Engineer: The target is translation initiation factor IF-1 from the Terrabacteria group: MSATEERELEGTVVEVLPKAMFRVRLSKGGEVFAHVSGDVKSLITRVLPGDRVRLELSPYHPGRGRIVTVVSRQSTS

The starting nanobody is: QVQLVESGGGLVQAGGSLRLSCTASGYGFSSFSLAWYRQAPGKERELVAAIIGNDVTLYADSVKGRFTISRDNTKNTVSLQMDSLKPEDTAVYYCNAFRPNTERGEIEYFWGQGTQVTVSS

Here is the predicted structure of the unmutated complex.
Amino acid sequence: MSATEERELEGTVVEVLPKAMFRVRLSKGGEVFAHVSGDVKSLITRVLPGDRVRLELSPYHPGRGRIVTVVSRQSTS
Amino acid sequence: QVQLVESGGGLVQAGGSLRLSCTASGYGFSSFSLAWYRQAPGKERELVAAIIGNDVTLYADSVKGRFTISRDNTKNTVSLQMDSLKPEDTAVYYCNAFRPNTERGEIEYFWGQGTQVTVSS
Repeated sequence: MSATEERELEGTVVEVLPKAMFRVRLSKGGEVFAHVSGDVKSLITRVLPGDRVRLELSPYHPGRGRIVTVVSRQSTS
Repeated sequence: QVQLVESGGGLVQAGGSLRLSCTASGYGFSSFSLAWYRQAPGKERELVAAIIGNDVTLYADSVKGRFTISRDNTKNTVSLQMDSLKPEDTAVYYCNAFRPNTERGEIEYFWGQGTQVTVSS
């Protein structure tokens, strides 16, 4: 699909933001804003702080990403 | 808030090397991610390299293996080491700092003025 290399990274959701955006701390350091892809919405009722996620970074706007999978969930707040 | 000043541009023969440097003034440098963009005449500005936080690096395919981005938080600098330069690397190179702003739900971006790199064949 993409002509550019996609970069998948793991991170932890640290905050839910307006407009269904999420602040994600990457496991290797740094933070990005991410949204949930349409495919993930059909599989997940809600993304919560503490969830570990896999995401793809934008090759054009490296501070932005797309959550493609929830790897594990935190059970309580 | 943060101001960015690039240096190190110039004219170089193909195959040569240059090191660009960008110095930040203001506060909070360590909280920013950093990038270099470039814009050649008649083309749109494109991402060249980025460092997310302190450790995650991204490179455009056209520069992988030739360019290295690095940062020094004690000197508030980000650098781009450019080796094996080609005429197609000719462009104005821009330093960029960015971070999430959770209060606005937006990414804050700050840009330098740009530095010209010209690679002659």

Analyst: Every structure and every shift in binding here is computed, not measured.

Engineer: Numbering sequentially along each chain, would changing the binder's Phe98 to Val and Gly105 to Val, both in CDR3, make it worse or better?

Analyst: Worse, by prediction. Neither this variant nor the starting design docks convincingly, so no contact explains it. The start remains the running best.

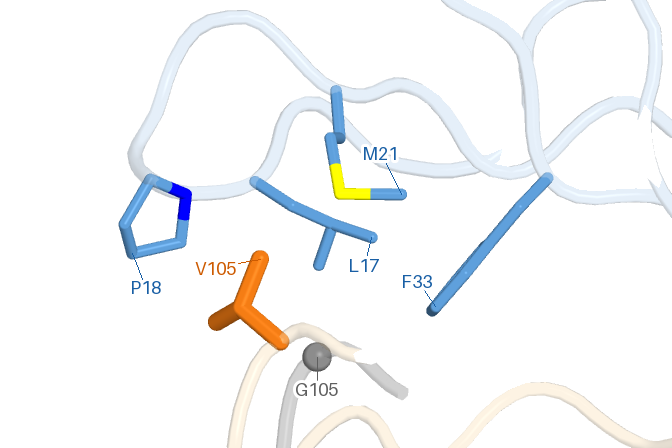
Gly105 to Val near target Leu17, Pro18, Met21 and Phe33, with old side chains gray, new ones orange and target residues blue. In every panel, a dashed line is a polar contact in that particular model; the text counts only contacts that most of the models share.

Engineer: Does Thr57 to Tyr, in CDR2, give a better or a worse binder?

Analyst: Neither; predicted binding stays comparable. The larger aromatic side chain leaves the binder's placement uncertain, and the change is not kept.

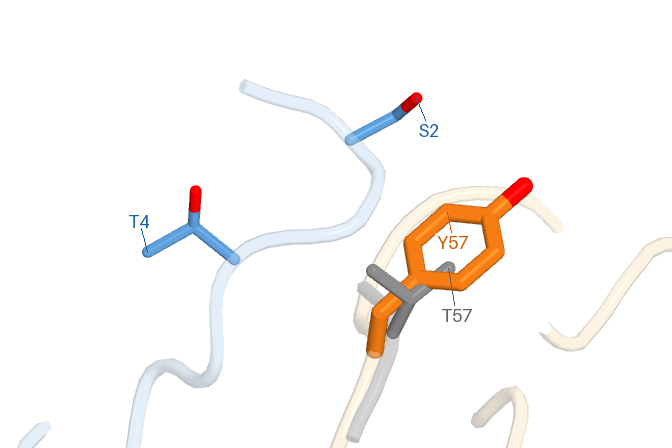
Thr57 to Tyr, with target Ser2 and Thr4.

Engineer: True or false: Tyr59 to Phe, also in CDR2, strengthens binding.

Analyst: False; modelled binding is essentially unchanged. Removing the hydroxyl yields no dependable binding mode, so the start stands.

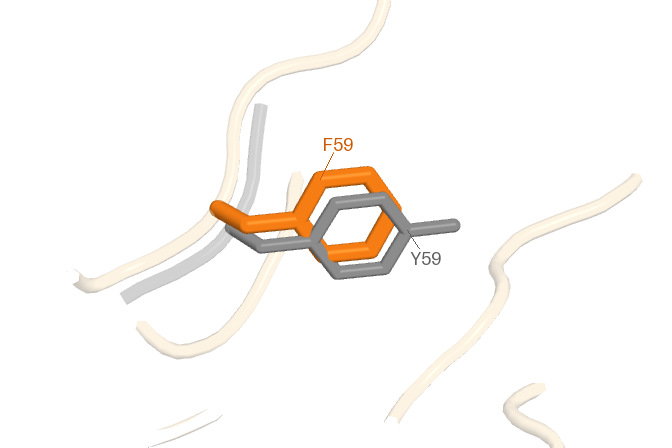
Tyr59 to Phe, with no target residue close enough to draw.

Engineer: Do Asn54 to Gly in CDR2 and Pro100 to Ala in CDR3 improve recognition?

Analyst: No, predicted recognition worsens. Both could loosen their loops, but without a reliable complex that is conjecture. Neither is kept.

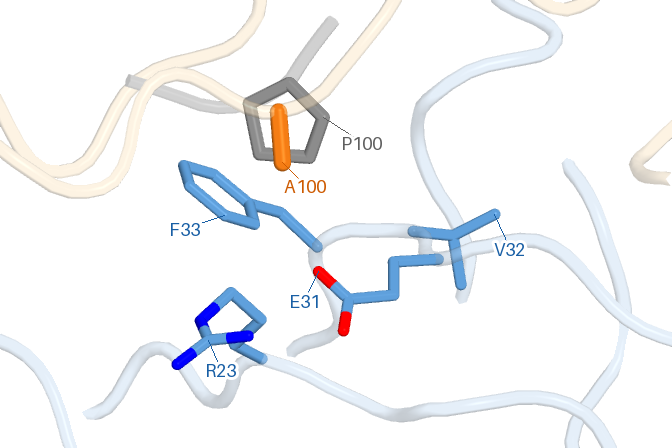
Pro100 to Ala, with target Arg23, Glu31, Val32 and Phe33.

Engineer: Is Val56 to Ala in CDR2, with Glu106 to Pro in CDR3, deleterious?

Analyst: Yes, the pair is predicted to hurt and is dropped. One trims a hydrophobic side chain, while the other removes a charge and constrains the backbone. There are no trustworthy contacts to show which matters.

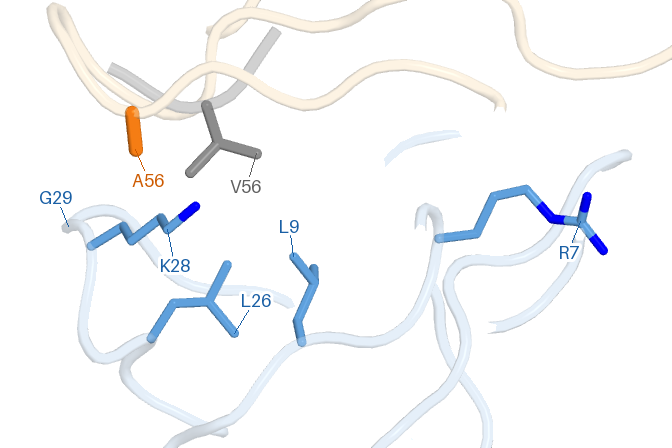
Val56 to Ala, with target Arg7, Leu9, Leu26 and Lys28.

Engineer: Would Thr102 to Met, in CDR3, make the binder worse or better?

Analyst: Worse, in the model. A long, flexible side chain replaces a short polar one, but docking stays too uncertain to say why that costs. Thr102 stays.

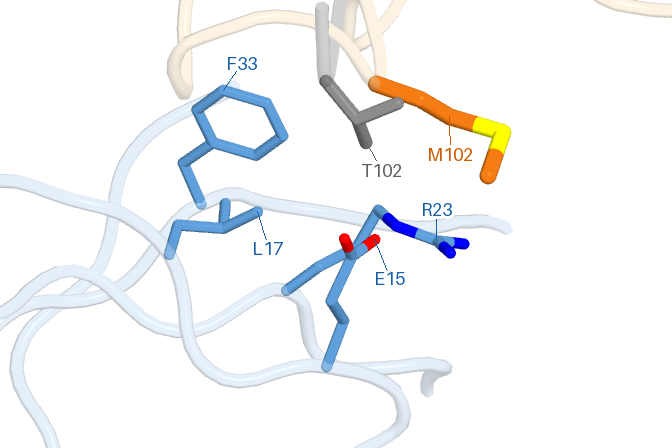
Thr102 to Met, with target Glu15, Leu17, Arg23 and Phe33.

Engineer: Do Leu58 to Arg in CDR2 and Tyr109 to Phe in CDR3 give a better or a worse binder?

Analyst: A worse one, computationally. The pair adds a positive charge and removes a hydroxyl, with no settled interface to judge either by. Both are discarded.

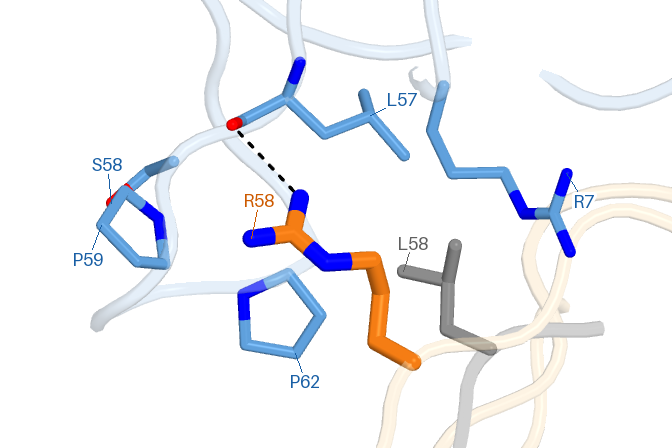
Leu58 to Arg, with target Arg7, Leu57, Pro59 and Pro62.

Engineer: True or false: Thr102 to Leu with Ile107 to Leu, both in CDR3, strengthens binding.

Analyst: False; predicted binding is about the same. The loop becomes more hydrophobic without finding a definite seat, so neither carries forward.

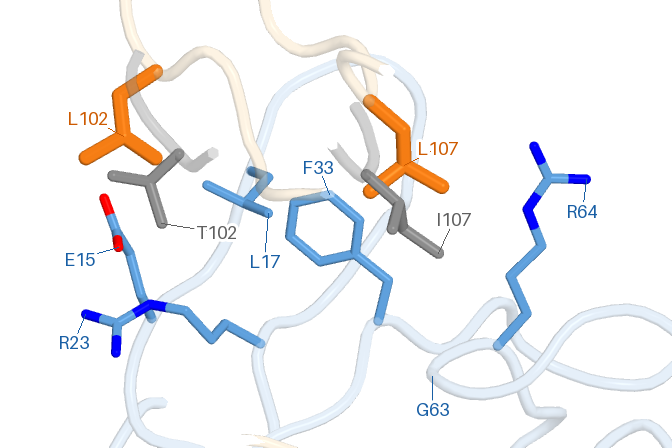
Thr102 to Leu and Ile107 to Leu, with target Leu17, Arg23, Phe33 and Arg64.

Engineer: Do Ala50 to Val and Gly53 to Tyr, in CDR2, improve recognition?

Analyst: No, recognition is expected to worsen. Both add bulk where side chains were minimal, though the complex is too doubtful to establish crowding. The start is still the running best.

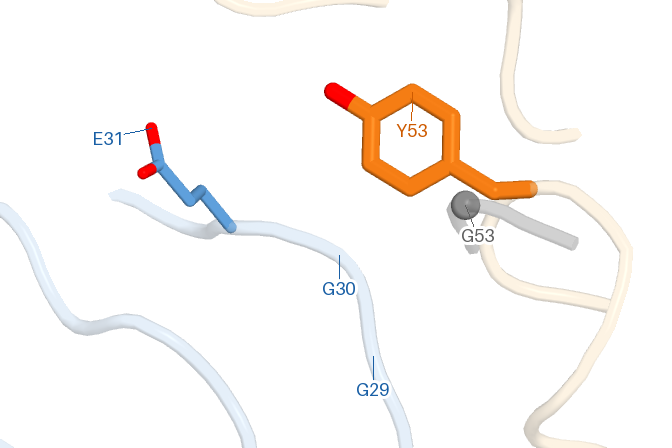
Gly53 to Tyr, with target Gly29, Gly30 and Glu31.

Engineer: Is Tyr59 to Phe, combined with Pro100 to Leu, deleterious?

Analyst: No; it is predicted to be highly advantageous, and becomes the running best. The binder now docks with confidence, its Leu100 lying against the target's Arg23, Glu31, Val32 and Phe33. Phe59 makes no lasting contact and was neutral alone, so leucine is the likely driver. It plausibly covers a patch formed by the valine, the aromatic ring and the nonpolar stems of the charged residues.

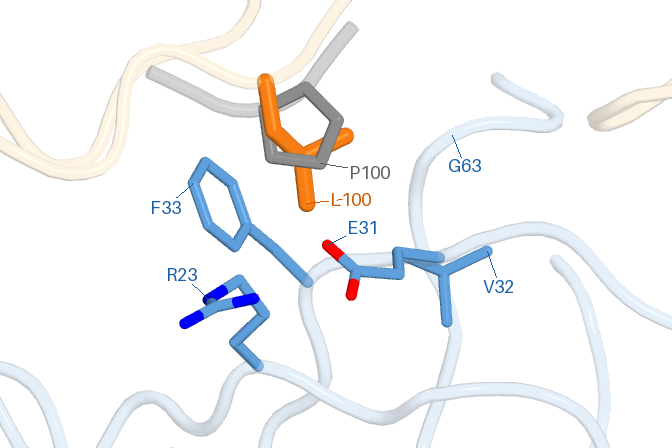
Pro100 to Leu, with target Arg23, Glu31, Val32 and Phe33.

Engineer: Would Ile107 to Tyr, in CDR3, make this binder worse or better?

Analyst: Far worse, by prediction. Ile107 nestles against the target's Phe33, Gly63 and Arg64, whereas with tyrosine the docking becomes unreliable again. The site probably fits a compact aliphatic side chain better than a long ring, so isoleucine stays.

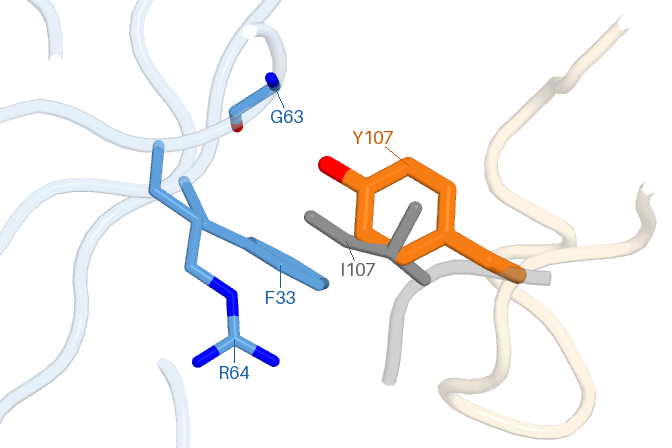
Ile107 to Tyr, with target Phe33, Gly63 and Arg64.

Engineer: Does Leu100 to Lys give a better or a worse binder?

Analyst: A much worse one in the model. Leucine's contacts with target Arg23, Glu31, Val32 and Phe33 give way to an unresolved complex. Although Glu31 offers an opposite charge, lysine would probably sit partly buried and near Arg23. Leucine is retained.

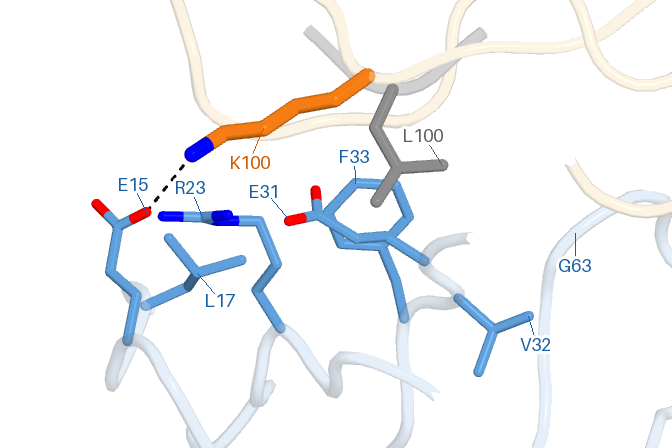
Leu100 to Lys, with target Arg23, Glu31, Val32 and Phe33.

Engineer: True or false: Ile52 to Val in CDR2, with Thr102 to His, strengthens binding.

Analyst: False; predicted binding gets weaker. Position 52 still touches target Pro62 but trades Val32 for Leu57, while position 102 keeps target Arg23 and loses Phe33. The binder's Val56 gains target Leu9. Thinner coverage of Val32 and Phe33 may be the cost, but the changes cannot be separated, and both are dropped.

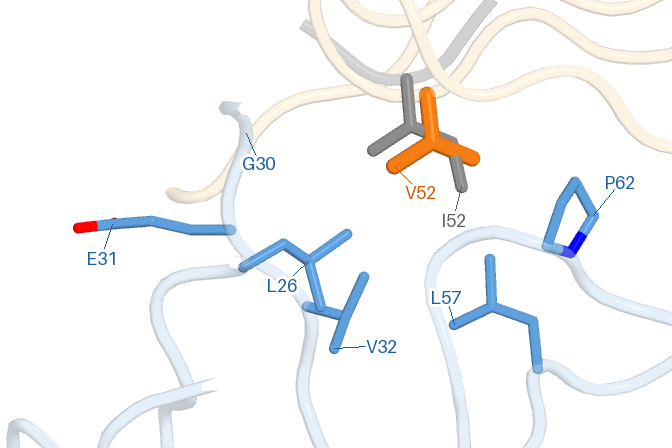
Ile52 to Val, with target Val32, Leu57 and Pro62.

Engineer: Does the binder's Phe32 to Tyr, in CDR1, improve recognition?

Analyst: No; modelled recognition is about the same. Neither ring engages the target consistently, so the hydroxyl apparently has little to do. Elsewhere, Ile52 reaches target Leu57 and Val56 reaches target Leu9, without net benefit. The running best holds.

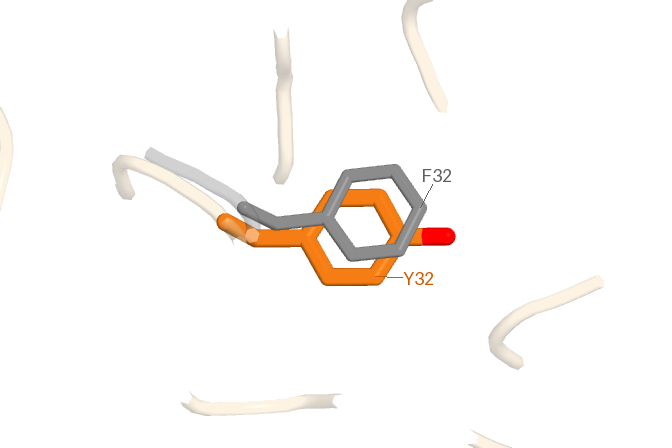
Phe32 to Tyr, with no target residue within drawing range.

Engineer: Is Thr57 to Tyr, together with Gly105 to Met, deleterious?

Analyst: No; the prediction improves, giving a new running best. Thr57 had no stable partner, but Tyr57 rests on target Ala3 and forms a backbone-to-backbone hydrogen bond with target Glu6. Gly105 only grazed target Met21 and Phe33, whereas methionine lies against Pro18 and Met21, a nonpolar surface suited to it.

The binder's Phe59 also gains a backbone hydrogen bond to target Glu5. Framework Lys64 forms a salt bridge with that glutamate, though it nears the like-charged target Arg7. In exchange, binder Tyr37, Ile52 and Phe98 lose contacts with target Tyr60, Pro62 and Gly63, respectively. Tyr57 was neutral alone, but in a design without a settled position, so either change could be contributing.

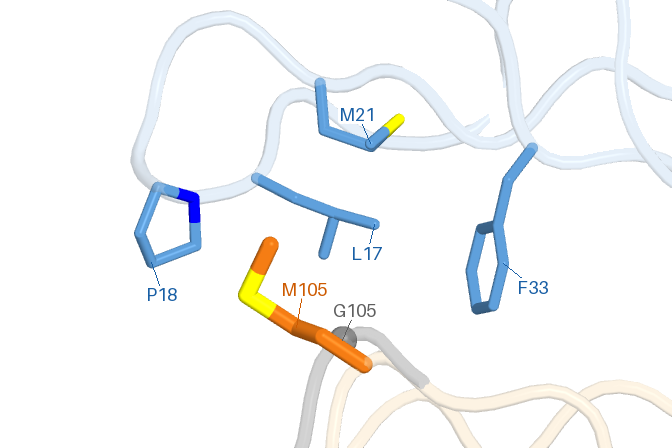
Gly105 to Met, with target Leu17, Pro18, Met21 and Phe33.

Engineer: Would Val56 to Ile make the binder worse or better?

Analyst: Far worse, as computed. Valine sits against the target's Leu9 and Leu26; isoleucine keeps both and adds Lys28. However, the binder's Phe59 loses its hydrogen bond to target Glu5, and Ile52 moves from target Val32 to Leu57 and Pro62. Binder Tyr37 regains its bond to the backbone of target Tyr60. The extra carbon may push CDR2 out of its preferred seating, so valine stays.

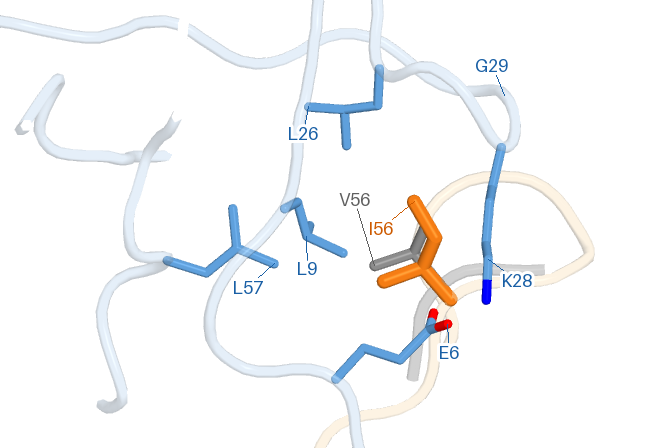
Val56 to Ile, with target Leu9, Leu26 and Lys28.

Engineer: Does Phe59 to His give a better or a worse binder?

Analyst: A worse one, by prediction. Phe59 lies along target Glu5 and makes backbone hydrogen bonds to Glu5 and Arg7; histidine keeps only the bond to Arg7. The binder also loses Tyr57's contact with target Ala3 and Lys64's salt bridge, although Ile52 gains target Leu57 and Pro62. The smaller, more polar ring seems to hold the target's N-terminal stretch less well, and is not kept.

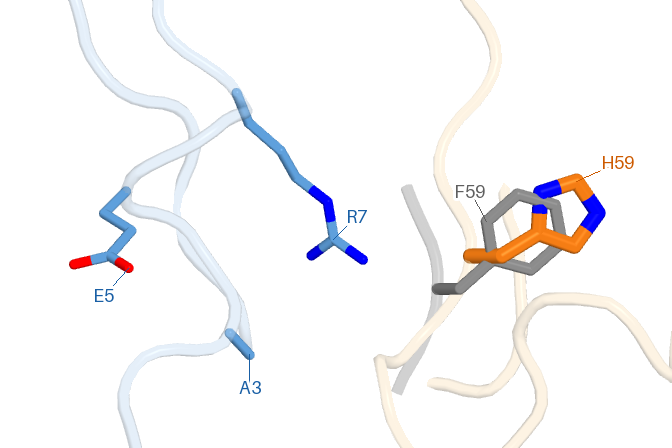
Phe59 to His, with target Ala3, Glu5 and Arg7.

Engineer: True or false: Tyr109 to His, in CDR3, strengthens binding.

Analyst: True, predicted binding improves, and this becomes the running best. Tyrosine only brushes target Pro62, and histidine has no persistent target contact, so the contacts do not explain the gain.

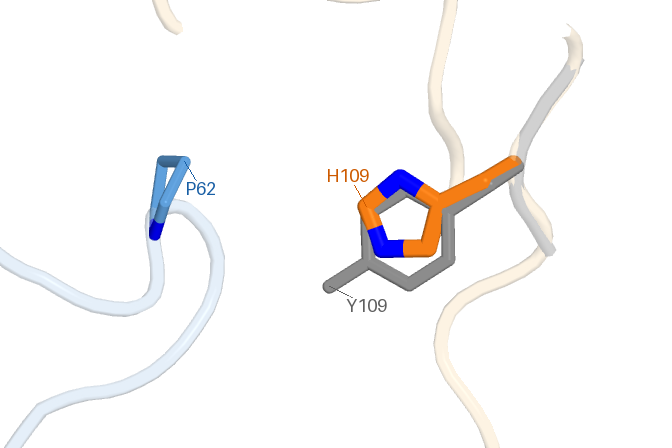
Tyr109 to His, with target Pro62.

Engineer: Do Tyr57 to Phe and Leu58 to Tyr improve recognition?

Analyst: No, modelled recognition worsens. Position 57 loses its contact with target Ala3 and its backbone bond to Glu6, merely skimming Thr4, Glu5 and Glu6. Leu58 sits against target Arg7, Leu57 and Pro62; tyrosine hydrogen-bonds to Arg7 and touches Pro59 but gives up the other two. Binder Ile52 picks those up, and Phe98 gains target Gly63. The new contacts apparently fail to repay the losses, though neither change can be blamed alone. Both are dropped.

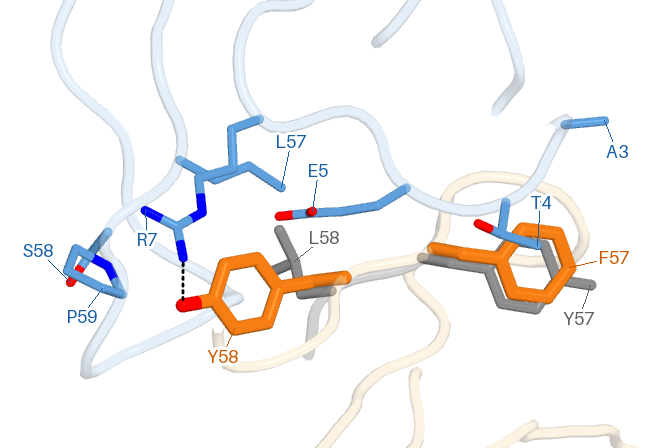
Tyr57 to Phe and Leu58 to Tyr, with target Ala3, Arg7, Leu57 and Pro59.

Engineer: Which design is best overall?

Analyst: The one carrying Thr57 to Tyr, Tyr59 to Phe, Pro100 to Leu, Gly105 to Met and Tyr109 to His. It has a confidently modelled interface and is predicted to bind far better than the start: QVQLVESGGGLVQAGGSLRLSCTASGYGFSSFSLAWYRQAPGKERELVAAIIGNDVYLFADSVKGRFTISRDNTKNTVSLQMDSLKPEDTAVYYCNAFRLNTERMEIEHFWGQGTQVTVSS

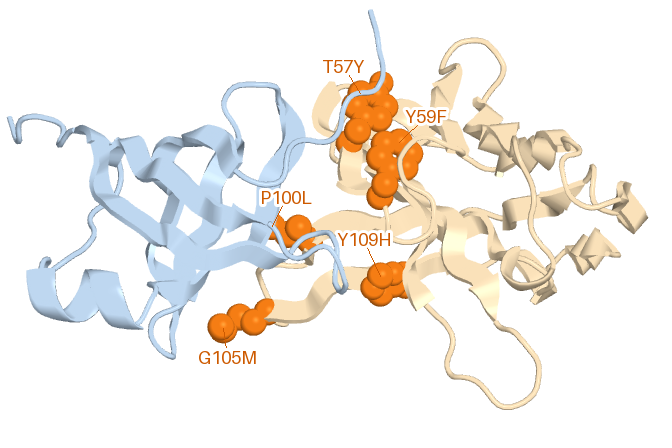
The final complex, with the target pale blue, the binder pale orange and side chains that differ from the start as orange spheres.

Engineer: What does this target want from a binder?

Analyst: The predictions favor nonpolar CDR3 side chains around the target's Phe33. Binder Leu100 covers the patch of Arg23, Glu31, Val32 and Phe33, flanked by small Thr102 and aliphatic Ile107, while Met105 reaches target Pro18 and Met21. Histidine is preferred to tyrosine at binder position 109, for unclear reasons.

In CDR2, they favor closely fitted aliphatic residues: Ile52 on target Val32, Val56 on target Leu9 and Leu26, and Leu58 on target Arg7, Leu57 and Pro62. Aromatic Tyr57 and Phe59 line the target's N-terminal stretch with backbone hydrogen bonds, supported by salt bridges from framework Asp61 to target Arg7 and from framework Lys64 to target Glu5.

They argue against lysine at binder position 100, tyrosine at 107, histidine at 59 and even one extra carbon at 56. An added contact is a poor trade when it comes with a weaker hold on the target's N-terminal stretch.